The starting design was a 117-residue nanobody, modelled with its CDR2 against the strands of a tRNA-binding domain-containing protein from Candidatus Micrarchaeota. Every structure and binding effect described here was computed rather than measured, and numbering runs sequentially along each chain.

Target: MATLEDFQKLDLRVGKVIDVQDADTKKPMYVLKIDFGELGIKQAIAGIKPFYTEEEILNKKFIFVVNIEPKKIANVLSECMILAASFNDKEKVVILQPEKDIEIGSKVS

Starting nanobody: EVQLVESGGGLVQPGGSLRLSCVGSGRISSIIATGWYRQAPGQEPEFLARIYRRGNTSYADSVKGRFTISRDLAKSTVYLQMDYLKPEDTAVYYCNAYPTPGTPQAWGQGTQVTVSS

Computed backbone of the complex, before any changes:
Amino acid sequence: MATLEDFQKLDLRVGKVIDVQDADTKKPMYVLKIDFGELGIKQAIAGIKPFYTEEEILNKKFIFVVNIEPKKIANVLSECMILAASFNDKEKVVILQPEKDIEIGSKVS
Amino acid sequence: EVQLVESGGGLVQPGGSLRLSCVGSGRISSIIATGWYRQAPGQEPEFLARIYRRGNTSYADSVKGRFTISRDLAKSTVYLQMDYLKPEDTAVYYCNAYPTPGTPQAWGQGTQVTVSS
């Protein structure tokens, strides 16, 4: 059973995707740059390319975990992770957004 | 190592307009983001607007519709057009830049804007 303290170990933030590029990977992935306001701009590698065009994600706000251990993938440092829901073994993958507009960098709890 | 110099501040009447300029020492096209903040005496700095490398922008709700950020890449300059100015807009306005992800922001020295009759 997860405790409230377990959940509070994650730093979840609203971020705005401000740049999208194809990753140099075998799997279809994007390199995202995300503005988190006071936390600065971070990058992530995300396997959402089969489900989203660049136009569908650029300049939009999504939810990220920002305190995950950075990992180097295809010579790109991935510093955060975009949150998504998946259905039926990734037949459908949908990125999570704030239901109403909110400031970049807002804490999610 | 990016150096930023703000200009264009001054005294303006309520309802008036000003355009601030921020000149960068390097190519602003390679900088991930350049933006504007302001700070009134005794208050925390307030984010206003940011322009990203691709030319896309973000605005604080408090200035949306009144302030416009833009840039001239040939002059390495980012602008803040401020319209319908109010006494509450009185502050020192700062330009800042994010050179690359994970690096410290660079800040300018600030330019004073005073909105008063």
């Amino acid at each position: 059973m997860a405790t409230l303290e377990d959940f509070q170990k994650l730093d979840l933030r609203v971020g705005k995707v401000i740049d999208v590029q194809d990753a140099d990977t075998k799997k279809p992935m994007y390199v995202l740059k995300i503005d988190f306001g006071e936390l600065g701009i971070k990058q992530a590698i995300a396997g959402i390319k089969p489900f989203y065009t660049e136009e569908e994600i650029l300049n939009k706000k999504f939810i990220f975990v920002v305190n995950i251990e950075p990992k180097k993938i295809a010579n790109v440092l991935s510093e955060c992770m975009i949150l998504a829901a998946s259905f039926n073994d990734k037949e459908k993958v949908v990125i999570l957004q704030p239901e109403k507009d909110i400031e970049i960098g807002s804490k999610v709890s | 190592e990016v150096q930023l110099v703000e200009s264009g501040g001054g005294l303006v009447q309520p309802g008036g307009s000003l355009r601030l300029s921020c000149v960068g020492s390097g190519r602003i096209s390679s900088i991930i983001a350049t933006g504007w903040y302001r700070q009134a005496p005794g208050q925390e700095p307030e984010f206003l607007a940011r322009i990203y490398r691709r030319g896309n922008t973000s605005y604080a709700d408090s200035v949306k519709g009144r302030f416009t950020i833009s840039r001239d890449l040939a002059k390495s300059t980012v602008y803040l057009q401020m319209d319908y100015l109010k006494p509450e807009d009185t502050a020192v306005y700062y330009c800042n830049a994010y050179p690359t992800p994970g690096t410290p922001q660079a800040w300018g020295q600030g330019t004073q804007v005073t909105v008063s009759s």

In CDR2, R50 and Y52 converged on the target's D35, while R54, N56, T57 and S58 made further polar contacts. I32 of CDR1 and Y98 of CDR3 both leaned on the target's I41. Each candidate was compared with the parent sequence, the best design up to that point.

The first candidate combined R50Q, Y52M, R54Y and Y98A. On the target, R50 had formed a salt bridge with D35, Y52 had touched I18 and D35, R54 had paired with D19 and E54, and Y98 had covered G40 and I41. The variant seemed, in the prediction, to bind far less strongly and had no reliable pose. Stripping so many polar anchors probably explained it.

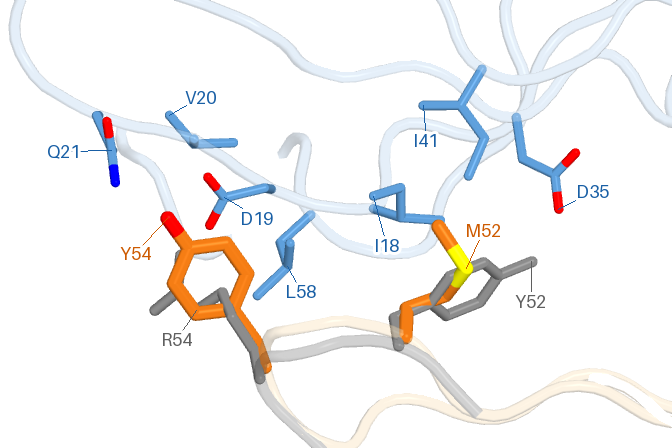
R54Y and Y52M overlaid on the parent's pose near target I18, D19 and D35, with old side chains gray, new ones orange and target residues blue. These views use one predicted model apiece and draw its polar contacts as dashes; the description keeps to bonds found in a majority of the models.

Next came R54F, Y98F and P101F, at the same R54 and Y98 and at a proline that grazed the target's I41, Q43 and E79. This form was predicted to grip far less tightly. No convincing complex emerged, perhaps because phenylalanine could supply neither R54's salt bridges nor Y98's hydrogen bond to the target's G37 backbone.

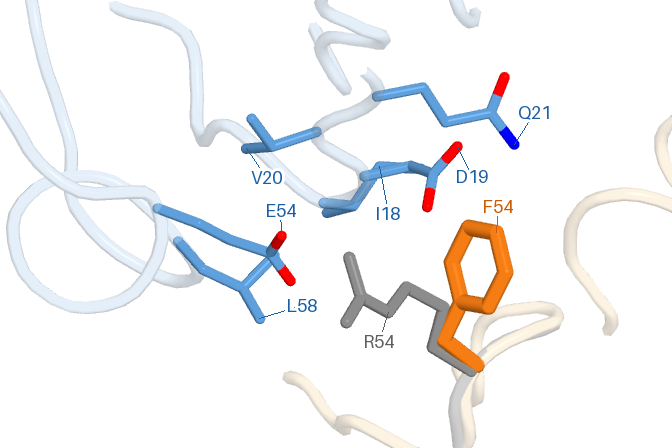
R54F overlaid on the parent's pose near target D19 and E54.

Y52G alone removed the ring that lay against the target's I18 and hydrogen-bonded to its D35. Modelling suggested far poorer binding, with no dependable pose. The tyrosine's packing and hydroxyl were likely central, although glycine may also have loosened the loop.

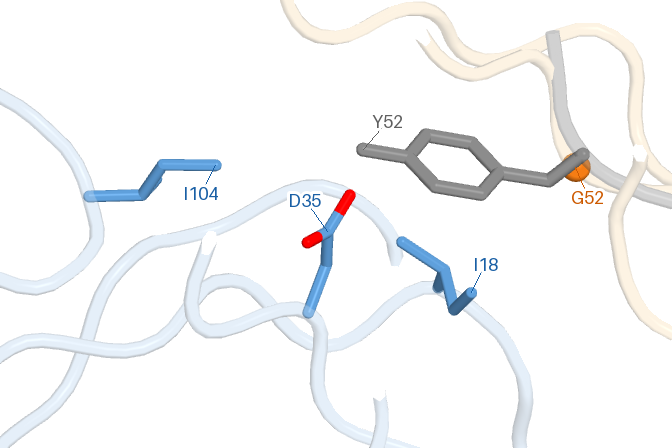
Y52G beside target I18 and D35.

I32L, T34M, R53K and T103L followed. I32 had rested on the target's K33 and I41, R53 had sat near the like-charged K33, and neither threonine had a steady contact. The set was predicted to leave the interaction about as it was. L32 kept the same partners and the others held none, so the parent stayed.

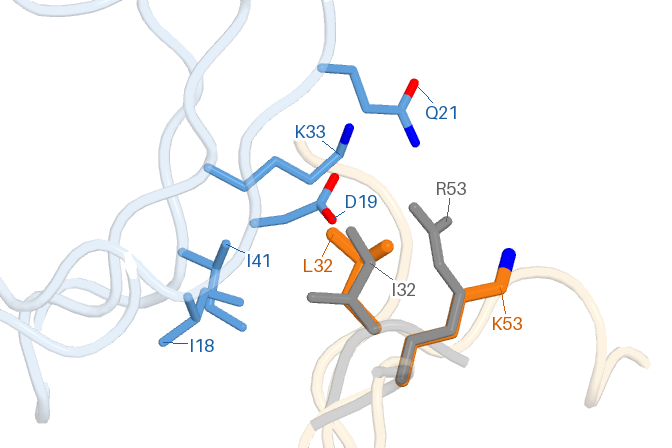
I32L and R53K near target D19, K33 and I41.

Another candidate joined N56F with P99E and T103L. Of the original residues only N56 had engaged the target, hydrogen-bonding to N59 and the I18 backbone. Binding probably improved, according to the model, and this became the parent sequence. F56 settled on the target's L58 and N59, while E99 and L103 made no steady contact. Binder F47 and R50 gained the target's G37, and its I41 exchanged I32 for R50 as a neighbour. Covering a leucine with an aromatic ring was a plausible benefit, though N56F was not isolated.

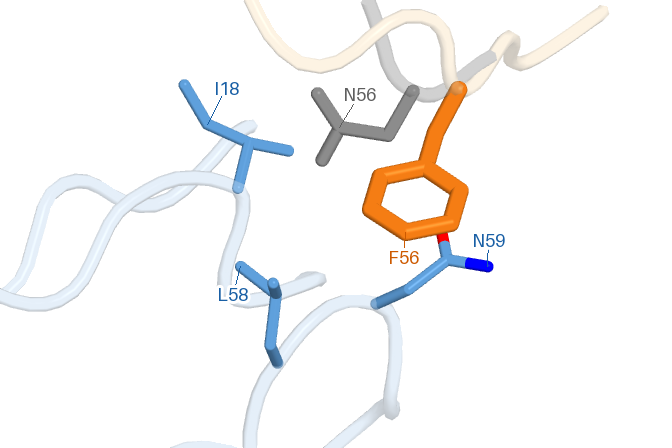
N56F beside target I18, L58 and N59.

R50K, F56L, S58N and T100S came next. On the target, R50 had held D35, G37 and I41, F56 had covered L58 and N59, and S58 had hydrogen-bonded to K16, while T100 was free. Predicted binding appeared far weaker, and the pose was uncertain. Lysine keeps the charge but lacks arginine's broad hydrogen-bonding head, which may have mattered.

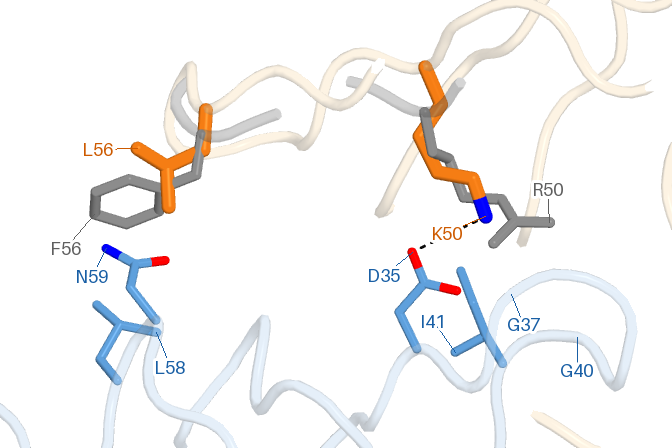
R50K and F56L near target D35, G37, L58 and N59.

I32Y, F56G and T100P changed the residue on the target's K33, the ring on its L58 and N59, and the free threonine. This form gripped less tightly in the model. Y32 touched the target's K33 and I41, but G56 and P100 held nothing, consistent with the ring at 56 having been useful.

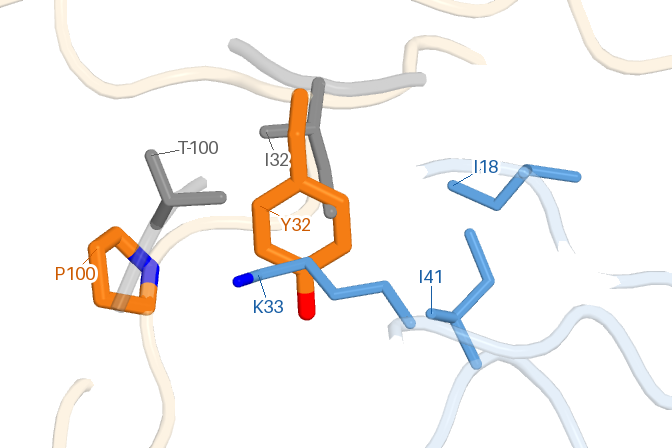
I32Y and T100P with target I18, K33 and I41.

I32L was then tried alone, where isoleucine had touched the target's K33. The calculation suggested poorer binding. L32 added the target's I41, and Y52 and Y98 picked up contacts, but F47 and R50 lost the target's G37 and R50 also left I41. That rearrangement may have cost more than it returned.

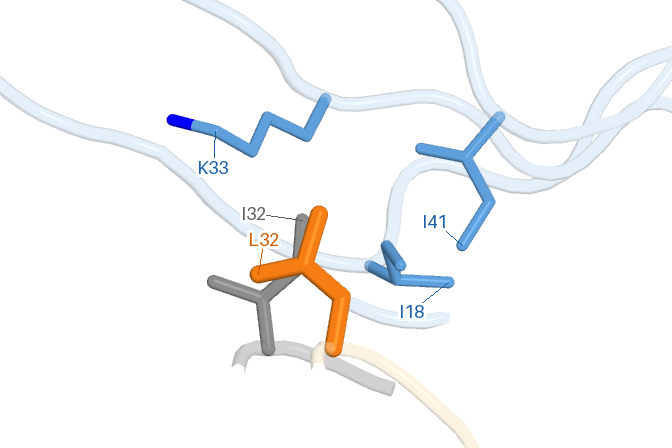
I32L beside target I18, K33 and I41.

Y52R, R53V and Y98I replaced the tyrosine on the target's I18 and D35, an arginine now paired with its D19, and the ring over its G40 and I41. Together they were predicted to weaken the interaction greatly. No trustworthy pose remained, in keeping with the earlier loss of Y52, though all three could have contributed.

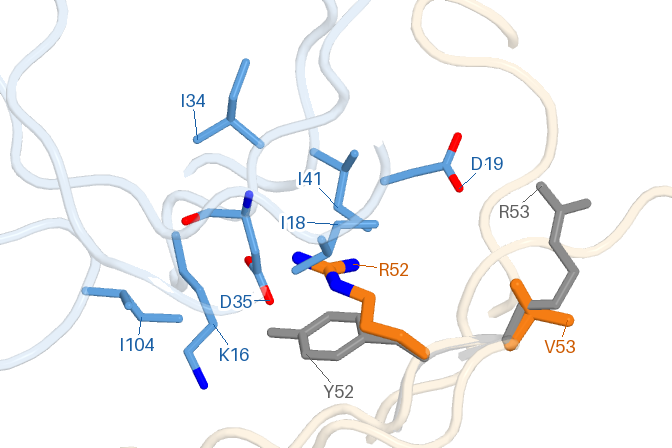
Y52R and R53V overlaid on the parent's pose near target I18, D19 and D35.

I32F, S58G and Y98W altered contacts with the target's K33, K16 and G40–I41, respectively. Modelled binding deteriorated sharply, and the nanobody could not be placed with confidence. Crowding by two larger rings, or the lost hydrogen bond, might have been responsible.

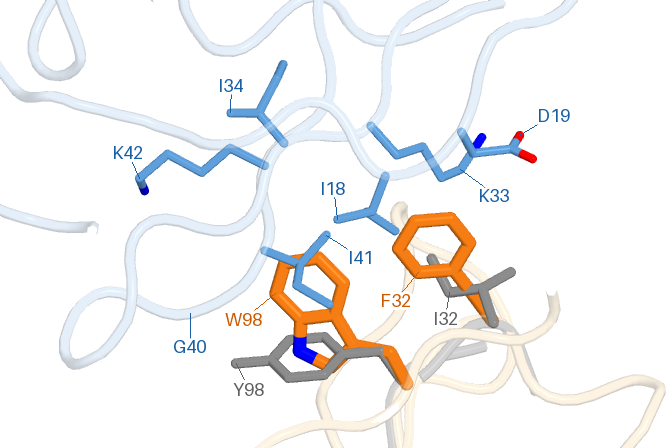
Y98W and I32F overlaid on the parent's pose near target K33, G40 and I41.

P104K replaced a CDR3 proline with no steady target contact. The variant seemed to bind more strongly in the prediction and became the parent sequence. K104 also stayed clear, but L103 gained the target's K33, Y98 bonded to its I41 backbone, and I32 reached its D19. Removing proline's backbone constraint perhaps let the loop settle better.

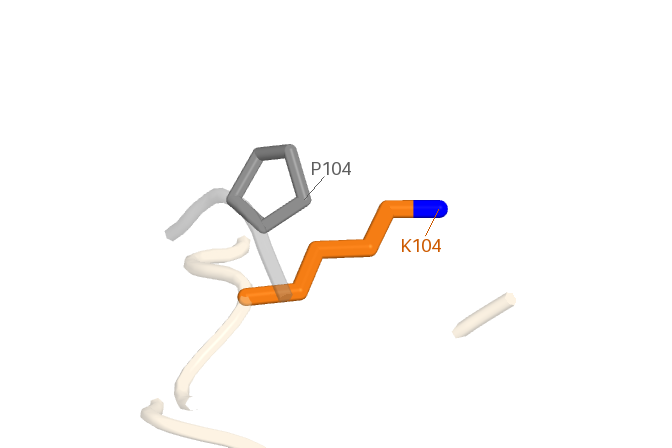
P104K, with no target residue near enough to draw.

R50K, F56W and S58R revisited the residues holding the target's D35, L58 and K16, respectively. The computed grip was far looser. W56 kept the target's L58 and N59, but K50 retained only the D35 salt bridge, and R58 turned to that same aspartate. The pose shifted and F47 lost the target's G37 and E38, suggesting that extra charge pairing could not replace the original fit.

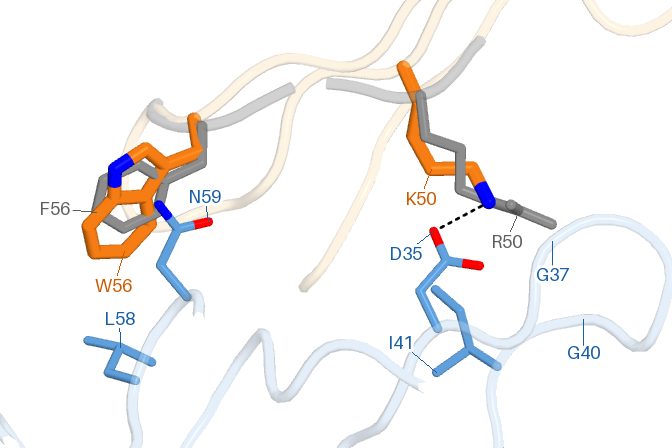
R50K and F56W near target D35, G37, L58 and N59.

L103W enlarged a leucine that by now lay across the target's K33, I41, K42 and Q43. Modelling pointed to far poorer binding. Tryptophan touched the same residues, while a salt bridge between binder K64 and target E103 disappeared. The contacts hardly explained so large a drop, though the bulkier ring may have fitted badly.

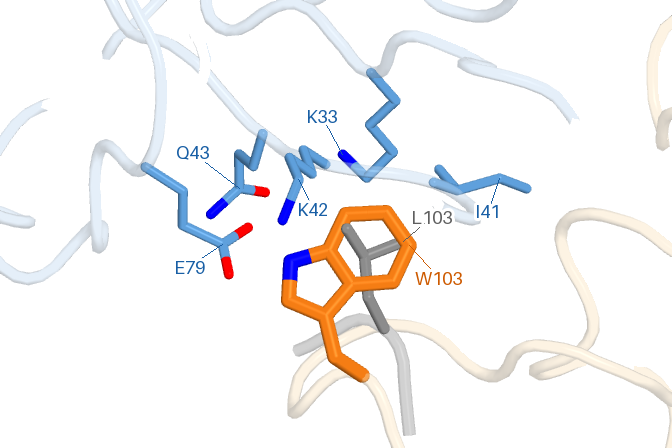
L103W against target K33, I41, K42 and Q43.

R50S, Y52K, F56L and Y98F took away both partners of the target's D35, the ring on its L58, and the hydroxyl bonded to its I41 backbone. The predicted interaction was greatly weakened, with no settled pose. Too many anchors had changed to blame any one.

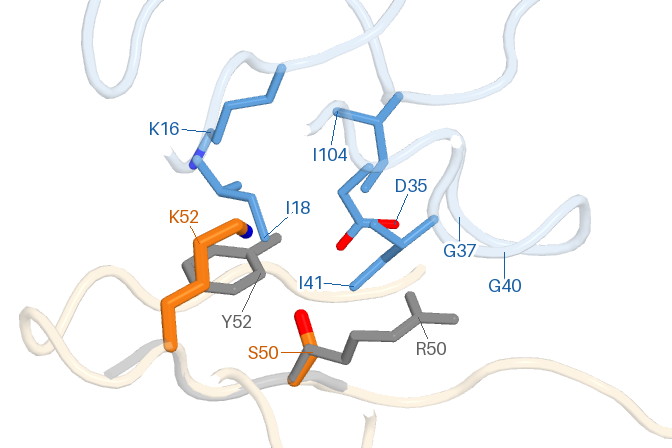
Y52K and R50S overlaid on the parent's pose near target I18, D35 and G37.

S30K, I31L, I32L and T34V reworked CDR1, where only I32 had steadily touched the target, at D19 and K33. Predicted binding improved, and this became the parent sequence. L32 added the target's I18, while the other three made no steady contact. Since I32L alone had fared worse in an earlier parent, any benefit from it probably depended on its surroundings.

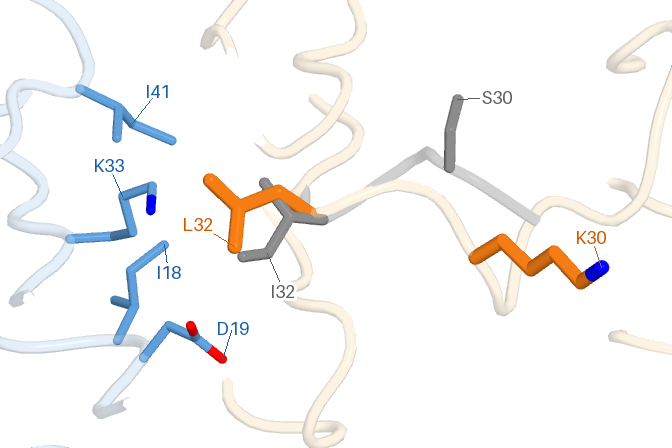
I32L and S30K near target I18, D19 and K33.

S58Y replaced the serine hydrogen-bonded to the target's K16. The variant appeared to bind less strongly in the model. Y58 packed against the target's K16 and I104 and bonded to the I104 backbone, and Y52 and R54 gained contacts. However, the serine's bond and the salt bridge from binder K64 to target E103 were lost, and may have been worth more.

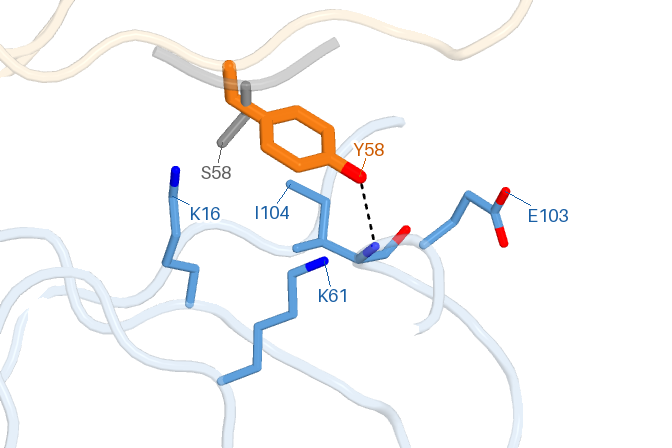
S58Y near target K16, E103 and I104.

The best design therefore carried S30K, I31L, I32L, T34V, N56F, P99E, T103L and P104K. It had a confidently modelled interface and was predicted to bind far better than the start.

Final nanobody: EVQLVESGGGLVQPGGSLRLSCVGSGRISKLLAVGWYRQAPGQEPEFLARIYRRGFTSYADSVKGRFTISRDLAKSTVYLQMDYLKPEDTAVYYCNAYETPGLKQAWGQGTQVTVSS

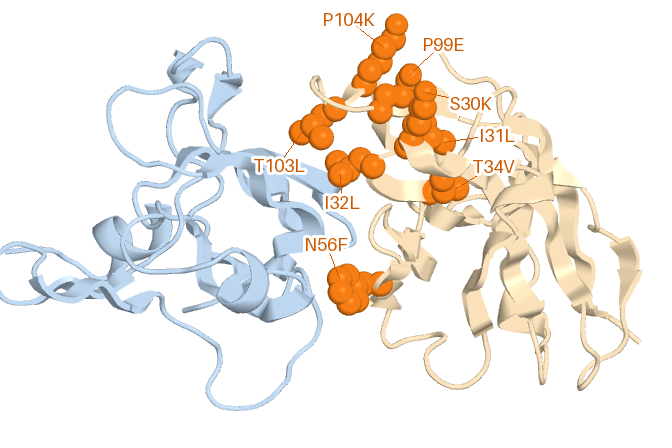
The final complex, with the target pale blue, the binder pale orange and side chains differing from the start as orange spheres.

The predictions favored a binder that met the target's D35 with R50 and Y52, its D19 and E54 with R53 and R54, and its K16 with a small hydroxyl side chain at 58. Around that polar core they favored F56 on the target's L58, Y98 on its I41, and leucine at 103 across its K33 and I41–Q43, with framework F47 and K64 holding its G37–E38 and E103. Leucine at 32 suited only some backgrounds, and lysine was preferred to proline at 104. Single replacements argued against glycine at 52, tyrosine at 58 and tryptophan at 103. Every candidate that changed R50, R54 or Y98 also fared far worse, though always alongside other replacements.